Designing a minibinder against a bacterial THEM4 thioesterase

The target is a bacterial protein annotated as acyl-coenzyme A thioesterase THEM4, and the binder is a helical protein of 63 residues.

Target sequence: MSEQKAIQDQIPGNHCFGCGPENERGLRIKSYWDGEDKTRCEFLPLPHHNAGPQQYLNGGIIATVIDCHTVCTAIADAYRQAGRDPGTGDKIWYATGKLEVNYRAPAAIDKPVILEATIIERSNRKTLLHCTLYSSGRVCATAEVVAVRVPDNW

Starting binder sequence: NDDELFDRVKDLAEAIAEELGDADLARAVIFSYPSNVAERDEDETDDEAFARIFRRNGLAEYL

The two are predicted to dock like this:
Amino acid sequence: MSEQKAIQDQIPGNHCFGCGPENERGLRIKSYWDGEDKTRCEFLPLPHHNAGPQQYLNGGIIATVIDCHTVCTAIADAYRQAGRDPGTGDKIWYATGKLEVNYRAPAAIDKPVILEATIIERSNRKTLLHCTLYSSGRVCATAEVVAVRVPDNW
Amino acid sequence: NDDELFDRVKDLAEAIAEELGDADLARAVIFSYPSNVAERDEDETDDEAFARIFRRNGLAEYL
């Protein structure tokens, strides 16, 4: 089988700072299915993504990558539930309804972080997800996210 | 249909904004839709959610 495409790369027109492939100045995270209801993202910070202490990753960047990874997961799941490849047919889109992040440990600026998202519940209008962000095998943040389906005219 | 609640919210928000001459008002009400939907539990009906959205935006008089 050929290499799996990132979820973000299958949906055109995304200029999001966190995950938009078309935003050259953004973080451009890439998310992949990693089980039936699970996705994974590996993000390598750049030096200017630092916290007040320069050796650590900024908490706002952590929140950004969690948000984008989980919402992209909800979008991809909605396409899958509709029997469609991401980005095909009528657009499916989600916006963040709630993002709750608990910071557990600092993440080093010079190491990749791994995000694992799990779909907990899904309905026609919203998806509840949990996400864990790891650095060097340590849990650095956990999150609960509610992604809400929005029509094109939102 | 699944978009019916959103369409109701958008339509009333835009009507109010036009009446008051305040285009930013409609944008704010519409923007609040995802957070208000995220908060719903299984027992809240569309009519109840619609009312709650407008009350929280200070627009209960239009219900």

The binder sits against a patch of target strands and the loops beside them. From its first helix, F6 and K10 meet the target's P151–W154 loop. In its second helix, R27 and I30 contact target W154, while P34, V37 and A38 lie across target A95, G97, V146 and V148. Binder D2, R40 and D46 are near target R125, and binder residues 37, 38 and 40 make backbone hydrogen bonds to target K126.

Every structure and outcome here is computed, so each verdict reflects a prediction of the interface and not a laboratory measurement. Each round mutates the working design, the best binder so far, and is compared with it.

Round 1. F6Q is predicted to be strongly deleterious. The binder's phenylalanine packs against target P151, N153 and W154, whereas the glutamine variant cannot be placed reliably on the target. A flat, nonpolar ring suits proline and tryptophan neighbors, and a flexible amide is probably a poor substitute.

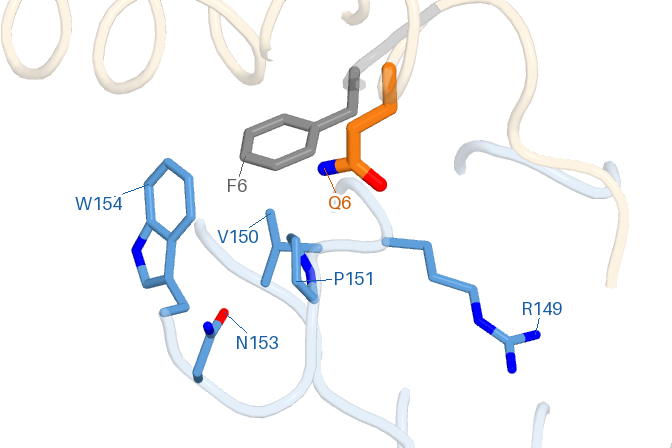
F6Q near target P151, N153 and W154, with the old side chain in gray, the new one in orange and target residues in blue. Throughout, dashed lines are the polar contacts of just the one model drawn; the text follows the consensus of the predictions, so the two can differ.

Round 2. With R27W/V37Y, predicted affinity falls. Binder R27 hydrogen-bonds to the backbone of target W154, and V37 rests on target V148. The variant has no dependable binding mode. Tryptophan may lack the arginine's reach as a donor, or tyrosine may crowd the strand surface, but the two effects cannot be separated.

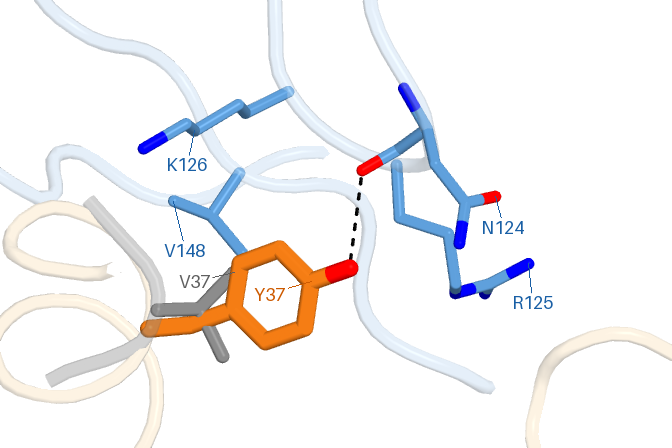
V37Y with target R125, K126 and V148.

Round 3. A49L is predicted to be neutral. Neither side chain at this position in the binder's third helix keeps a steady contact with the target. Elsewhere, binder L5 gains packing on target R125 and I30 loses it on target W154, with no evident net effect. The starting sequence remains the working design.

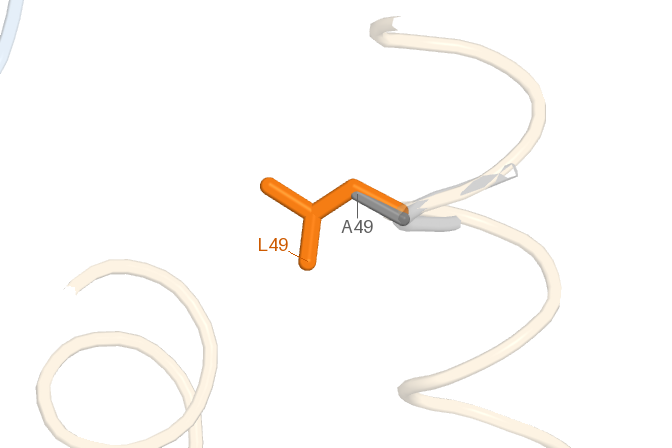
A49L, with no target residue near enough to be shown.

Round 4. A38Y/D46E scores far below the working design. Binder A38 fits against target G97 and V146, and D46 forms a salt bridge with target R125. The variant's position is uncertain. Glycine lets a neighboring helix approach closely, so a tyrosine facing it probably has too little room, although the longer acid at 46 may also contribute.

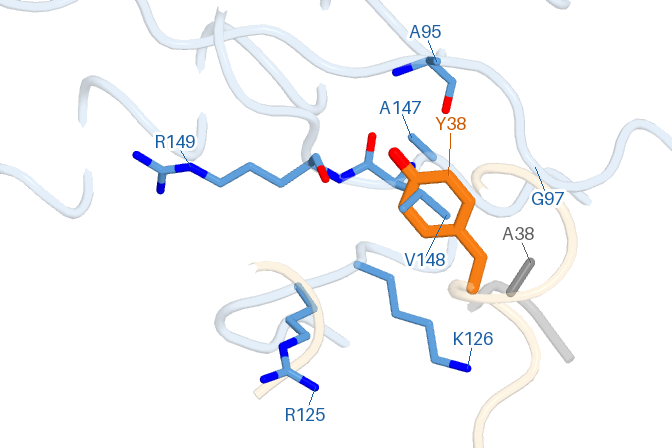
A38Y, with the variant laid onto the earlier design's pose, near target A95, G97, K126 and V148.

Round 5. F6L gives a poorer predicted binder, though the drop is smaller than with glutamine. Leucine still packs on target P151 but no longer on N153 or W154. Binder Y33 gains packing on target V148, while D2, K10 and I30 each lose a contact. Hydrophobicity alone seems insufficient here, and the breadth of the phenyl ring probably lets it span the loop.

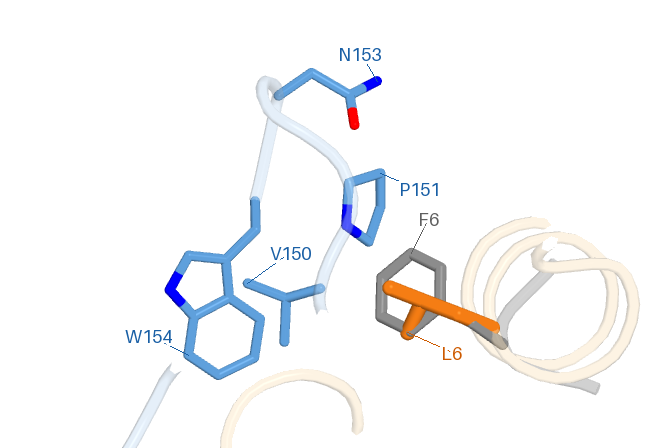
F6L beside target P151, N153 and W154.

Round 6. Predicted affinity falls sharply with D3L/F6W/Y33H/P34Y. In the working design, binder D3 and F6 pack on target P151, Y33 only grazes the surface, and P34 sits among target A95, V148 and W154. No trustworthy complex emerges for the variant. Larger rings at 6 and 34 could overfill the space around W154, but no single mutation can be blamed.

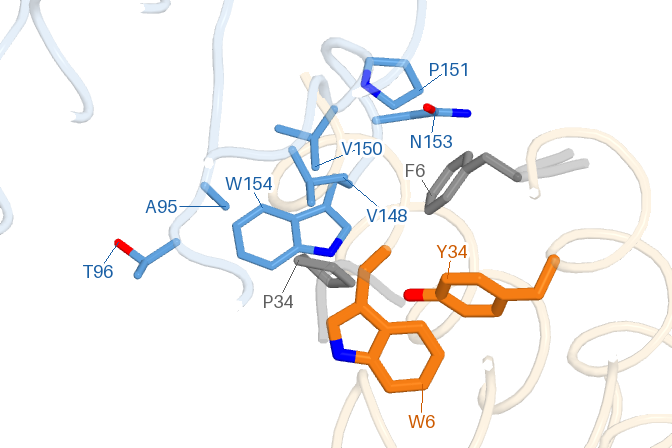
P34Y and F6W, with the variant laid onto the earlier design's pose, near target A95, V148, P151 and W154.

Round 7. I30L is predicted to be deleterious. Binder I30 packs on target W154 and makes a backbone hydrogen bond to it, and the leucine variant has no well-defined placement. The two side chains are isomers, which suggests that the position of the branch matters more than size.

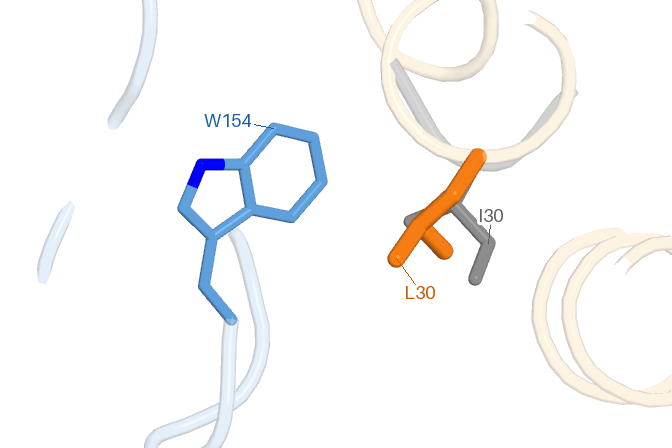
I30L next to target W154.

Round 8. D2S/P34I/S35P/V37L is a much poorer predicted binder. These mutations alter the binder's contact with target N124 at position 2 and the helical face that covers target A95, G97 and V148. How the variant would sit is unresolved. Proline lacks a backbone NH, so moving it along the helix could distort that face, though any of the other changes could be responsible.

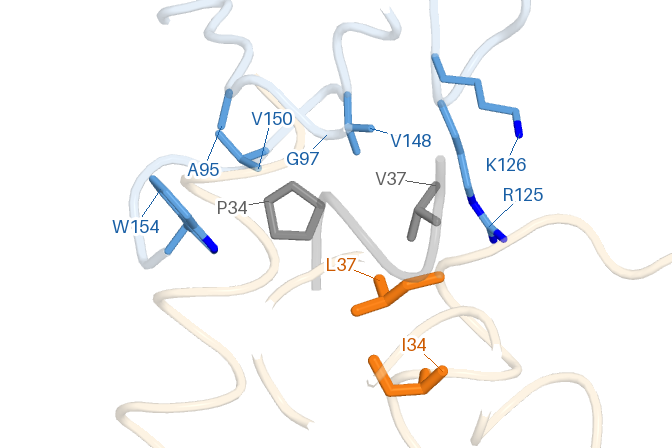
P34I and V37L, with the variant laid onto the earlier design's pose, near target A95, K126, V148 and W154.

Round 9. D3W/K10L/R27Y/A38Q scores far lower than the working design, which is still the starting sequence. The side chains of binder K10 and R27, which hydrogen-bond to the backbone of target N153 and W154, are both replaced. Bulk is also added opposite target P151 and G97. The variant has no reliable pose, so lost hydrogen bonds and crowding both remain possible causes.

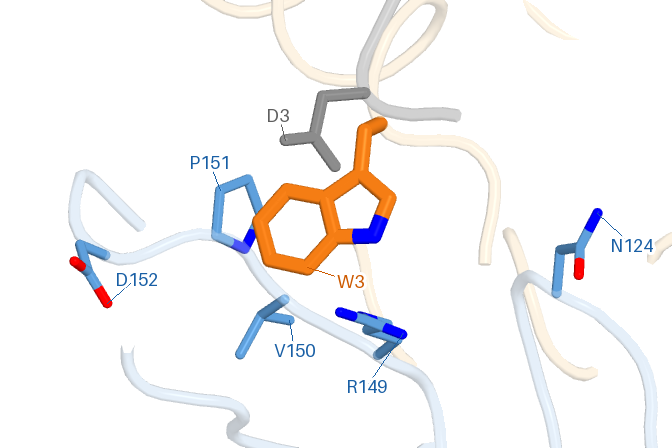
D3W, with the variant laid onto the earlier design's pose, near target R149, P151 and D152.

Round 10. R40Q is predicted to be beneficial. Binder R40 holds a positive charge close to target R125. Glutamine hydrogen-bonds to that arginine instead and keeps the backbone hydrogen bond to target K126, so the gain probably comes from exchanging repulsion for attraction. Binder D3 also forms a salt bridge with R125, L5 packs on it, and N1 packs on target R149. Binder F6 and K10 lose packing on target N153, and D2 loses its hydrogen bond to R125. This variant becomes the working design.

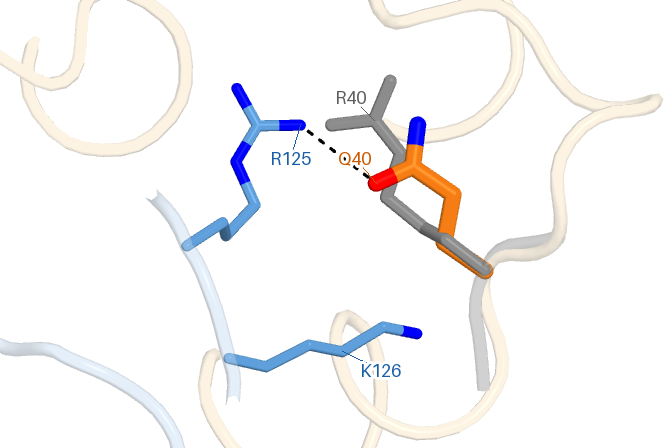
R40Q with target R125 and K126.

Round 11. With Y33W/S35G, predicted affinity rises. Binder Y33 now packs on target V148, whereas tryptophan packs on target R125 and P151 and hydrogen-bonds to the backbone of R149. Position 35 only brushes target G97 with either residue. Binder F6 and K10 also regain contact with target N153. The broad indole offers a plausible explanation, but its effect is not isolated from that of the glycine. Both mutations are carried forward.

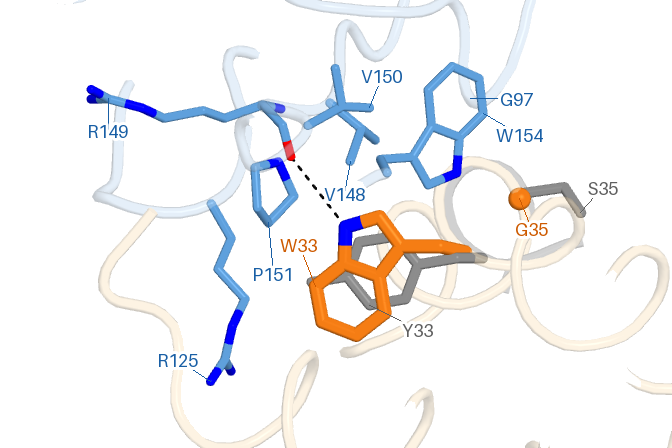
Y33W and S35G with target G97, R125, V148, R149 and P151.

Round 12. L20H/F31H/P34L/A49L scores above the working design. Binder L34 packs on the same target residues as the proline, A95, V148 and W154, and may fill the space better or favor a more regular helix. H31 has less contact with W154 than the phenylalanine had, H20 has no steady target contact, and L49 only grazes target R125. Binder R27 regains its hydrogen bond to the W154 backbone, but I30 and W33 lose hydrogen bonds, K10 loses packing, and D2 approaches the like charge of target D152. These contacts do not clearly explain the gain. A49L was neutral alone in an earlier background, and the others are untested singly. All four are kept.

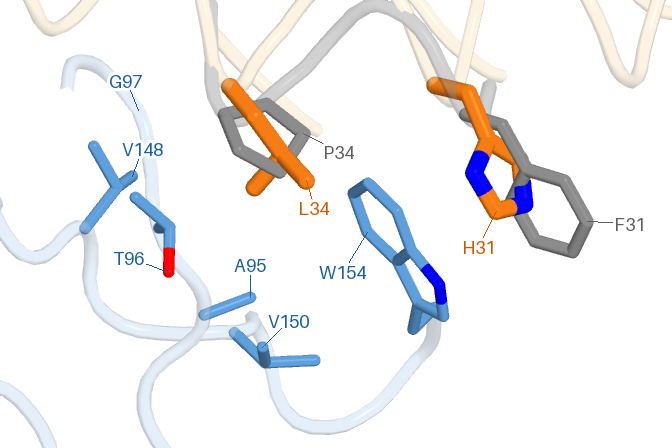
P34L and F31H with target A95, V148 and W154.

Round 13. D7M/R27M is predicted to be strongly deleterious. In the working design, binder D7 hydrogen-bonds to target N153 and R27 to the backbone of W154. M7 merely packs on N153, and M27 has no lasting target contact. A new backbone hydrogen bond from binder N1 to target D152 does not compensate. This edge of the loop appears to favor polar partners, though the share of each mutation is unknown.

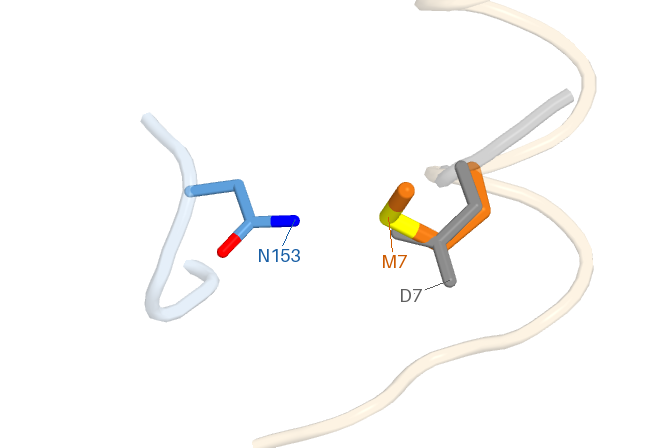
D7M beside target N153.

Round 14. N1D/L5R lowers predicted affinity greatly. Binder position 1 has no steady contact before or after. L5 packs on target R125, and arginine in its place brings two positive charges together. Binder D2 takes over the salt bridge with R125 from D3, which now lies near target D152, and R27 loses its hydrogen bond. Repulsion at position 5 is the likeliest cause and agrees with round 10, although N1D is not excluded.

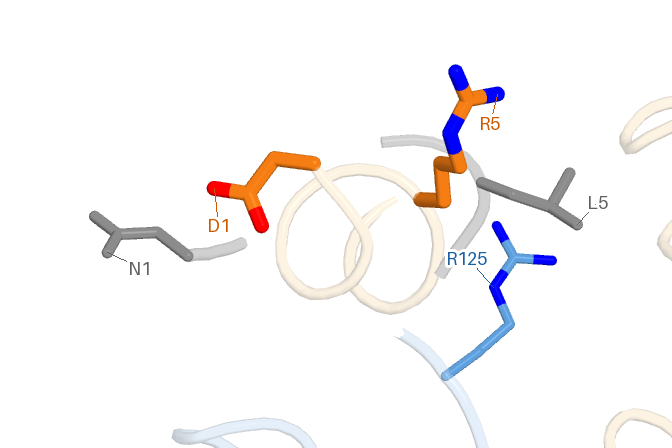
L5R and N1D with target R125.

Round 15. G35S/L49N is a poorer predicted binder. Serine, like glycine, only skims target G97, and asparagine gives up the leucine's marginal contact with target R125. Binder V37 loses packing on target K126, while N1 gains contacts with target R149 and D152. The contacts offer no clear explanation, and a small shift in how the helices sit is only a possibility.

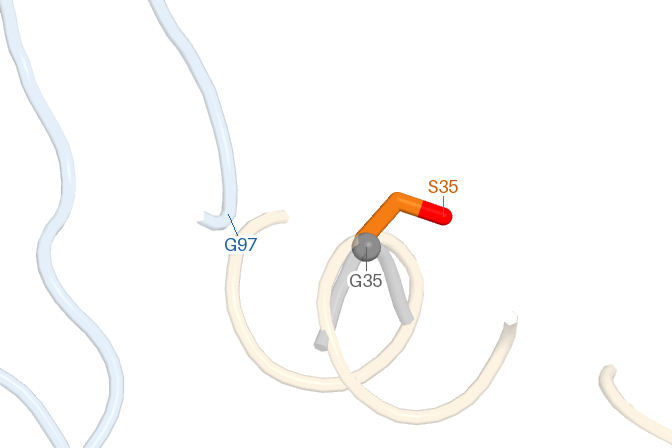
G35S near target G97.

Round 16. F6E scores far below the working design. Glutamate keeps the contact with target P151 but loses N153 and W154, and binder D7 and K10 both lose their hydrogen bonds to N153. Together with the glutamine and leucine variants, this suggests that the ring holds the first helix against the loop and so supports the neighboring polar contacts.

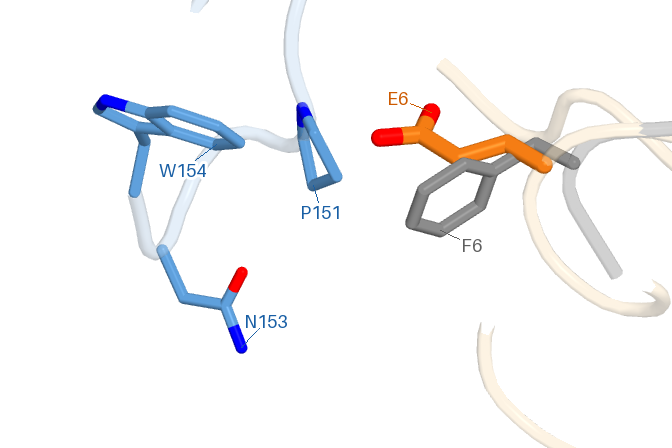
F6E beside target P151, N153 and W154.

The best design is the one from round 12. It carries L20H/F31H/Y33W/P34L/S35G/R40Q/A49L, is a far better predicted binder than the start, and has a confidently modelled interface.

Final binder sequence: NDDELFDRVKDLAEAIAEEHGDADLARAVIHSWLGNVAEQDEDETDDELFARIFRRNGLAEYL

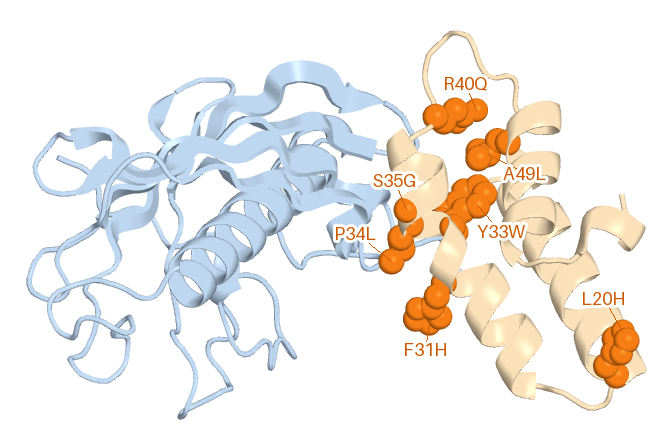
The final complex, with the target in pale blue, the binder in pale orange and the side chains that differ from the start as orange spheres.

The predictions favor a closely fitted nonpolar surface over target P151, W154 and V148. On the binder, this means phenylalanine at 6 and isoleucine at 30, both supported by single substitutions. Tryptophan at 33 and leucine at 34 complete the surface, although each arrived with other mutations. Compact residues, V37 and A38, lie against the target's strands and make backbone hydrogen bonds to K126, and every variant that enlarged either one scored lower, always alongside other changes.

Around this core, the predictions favor hydrogen-bonding side chains at binder 7, 10 and 27 to meet target N153 and W154. Target R125 is best surrounded by acidic or neutral partners: aspartate at 3 and 46, glutamine at 40, and nonpolar packing from 5 and 33. The features to avoid are positive charge beside R125, smaller or polar replacements for binder F6, and probably added bulk opposite target G97.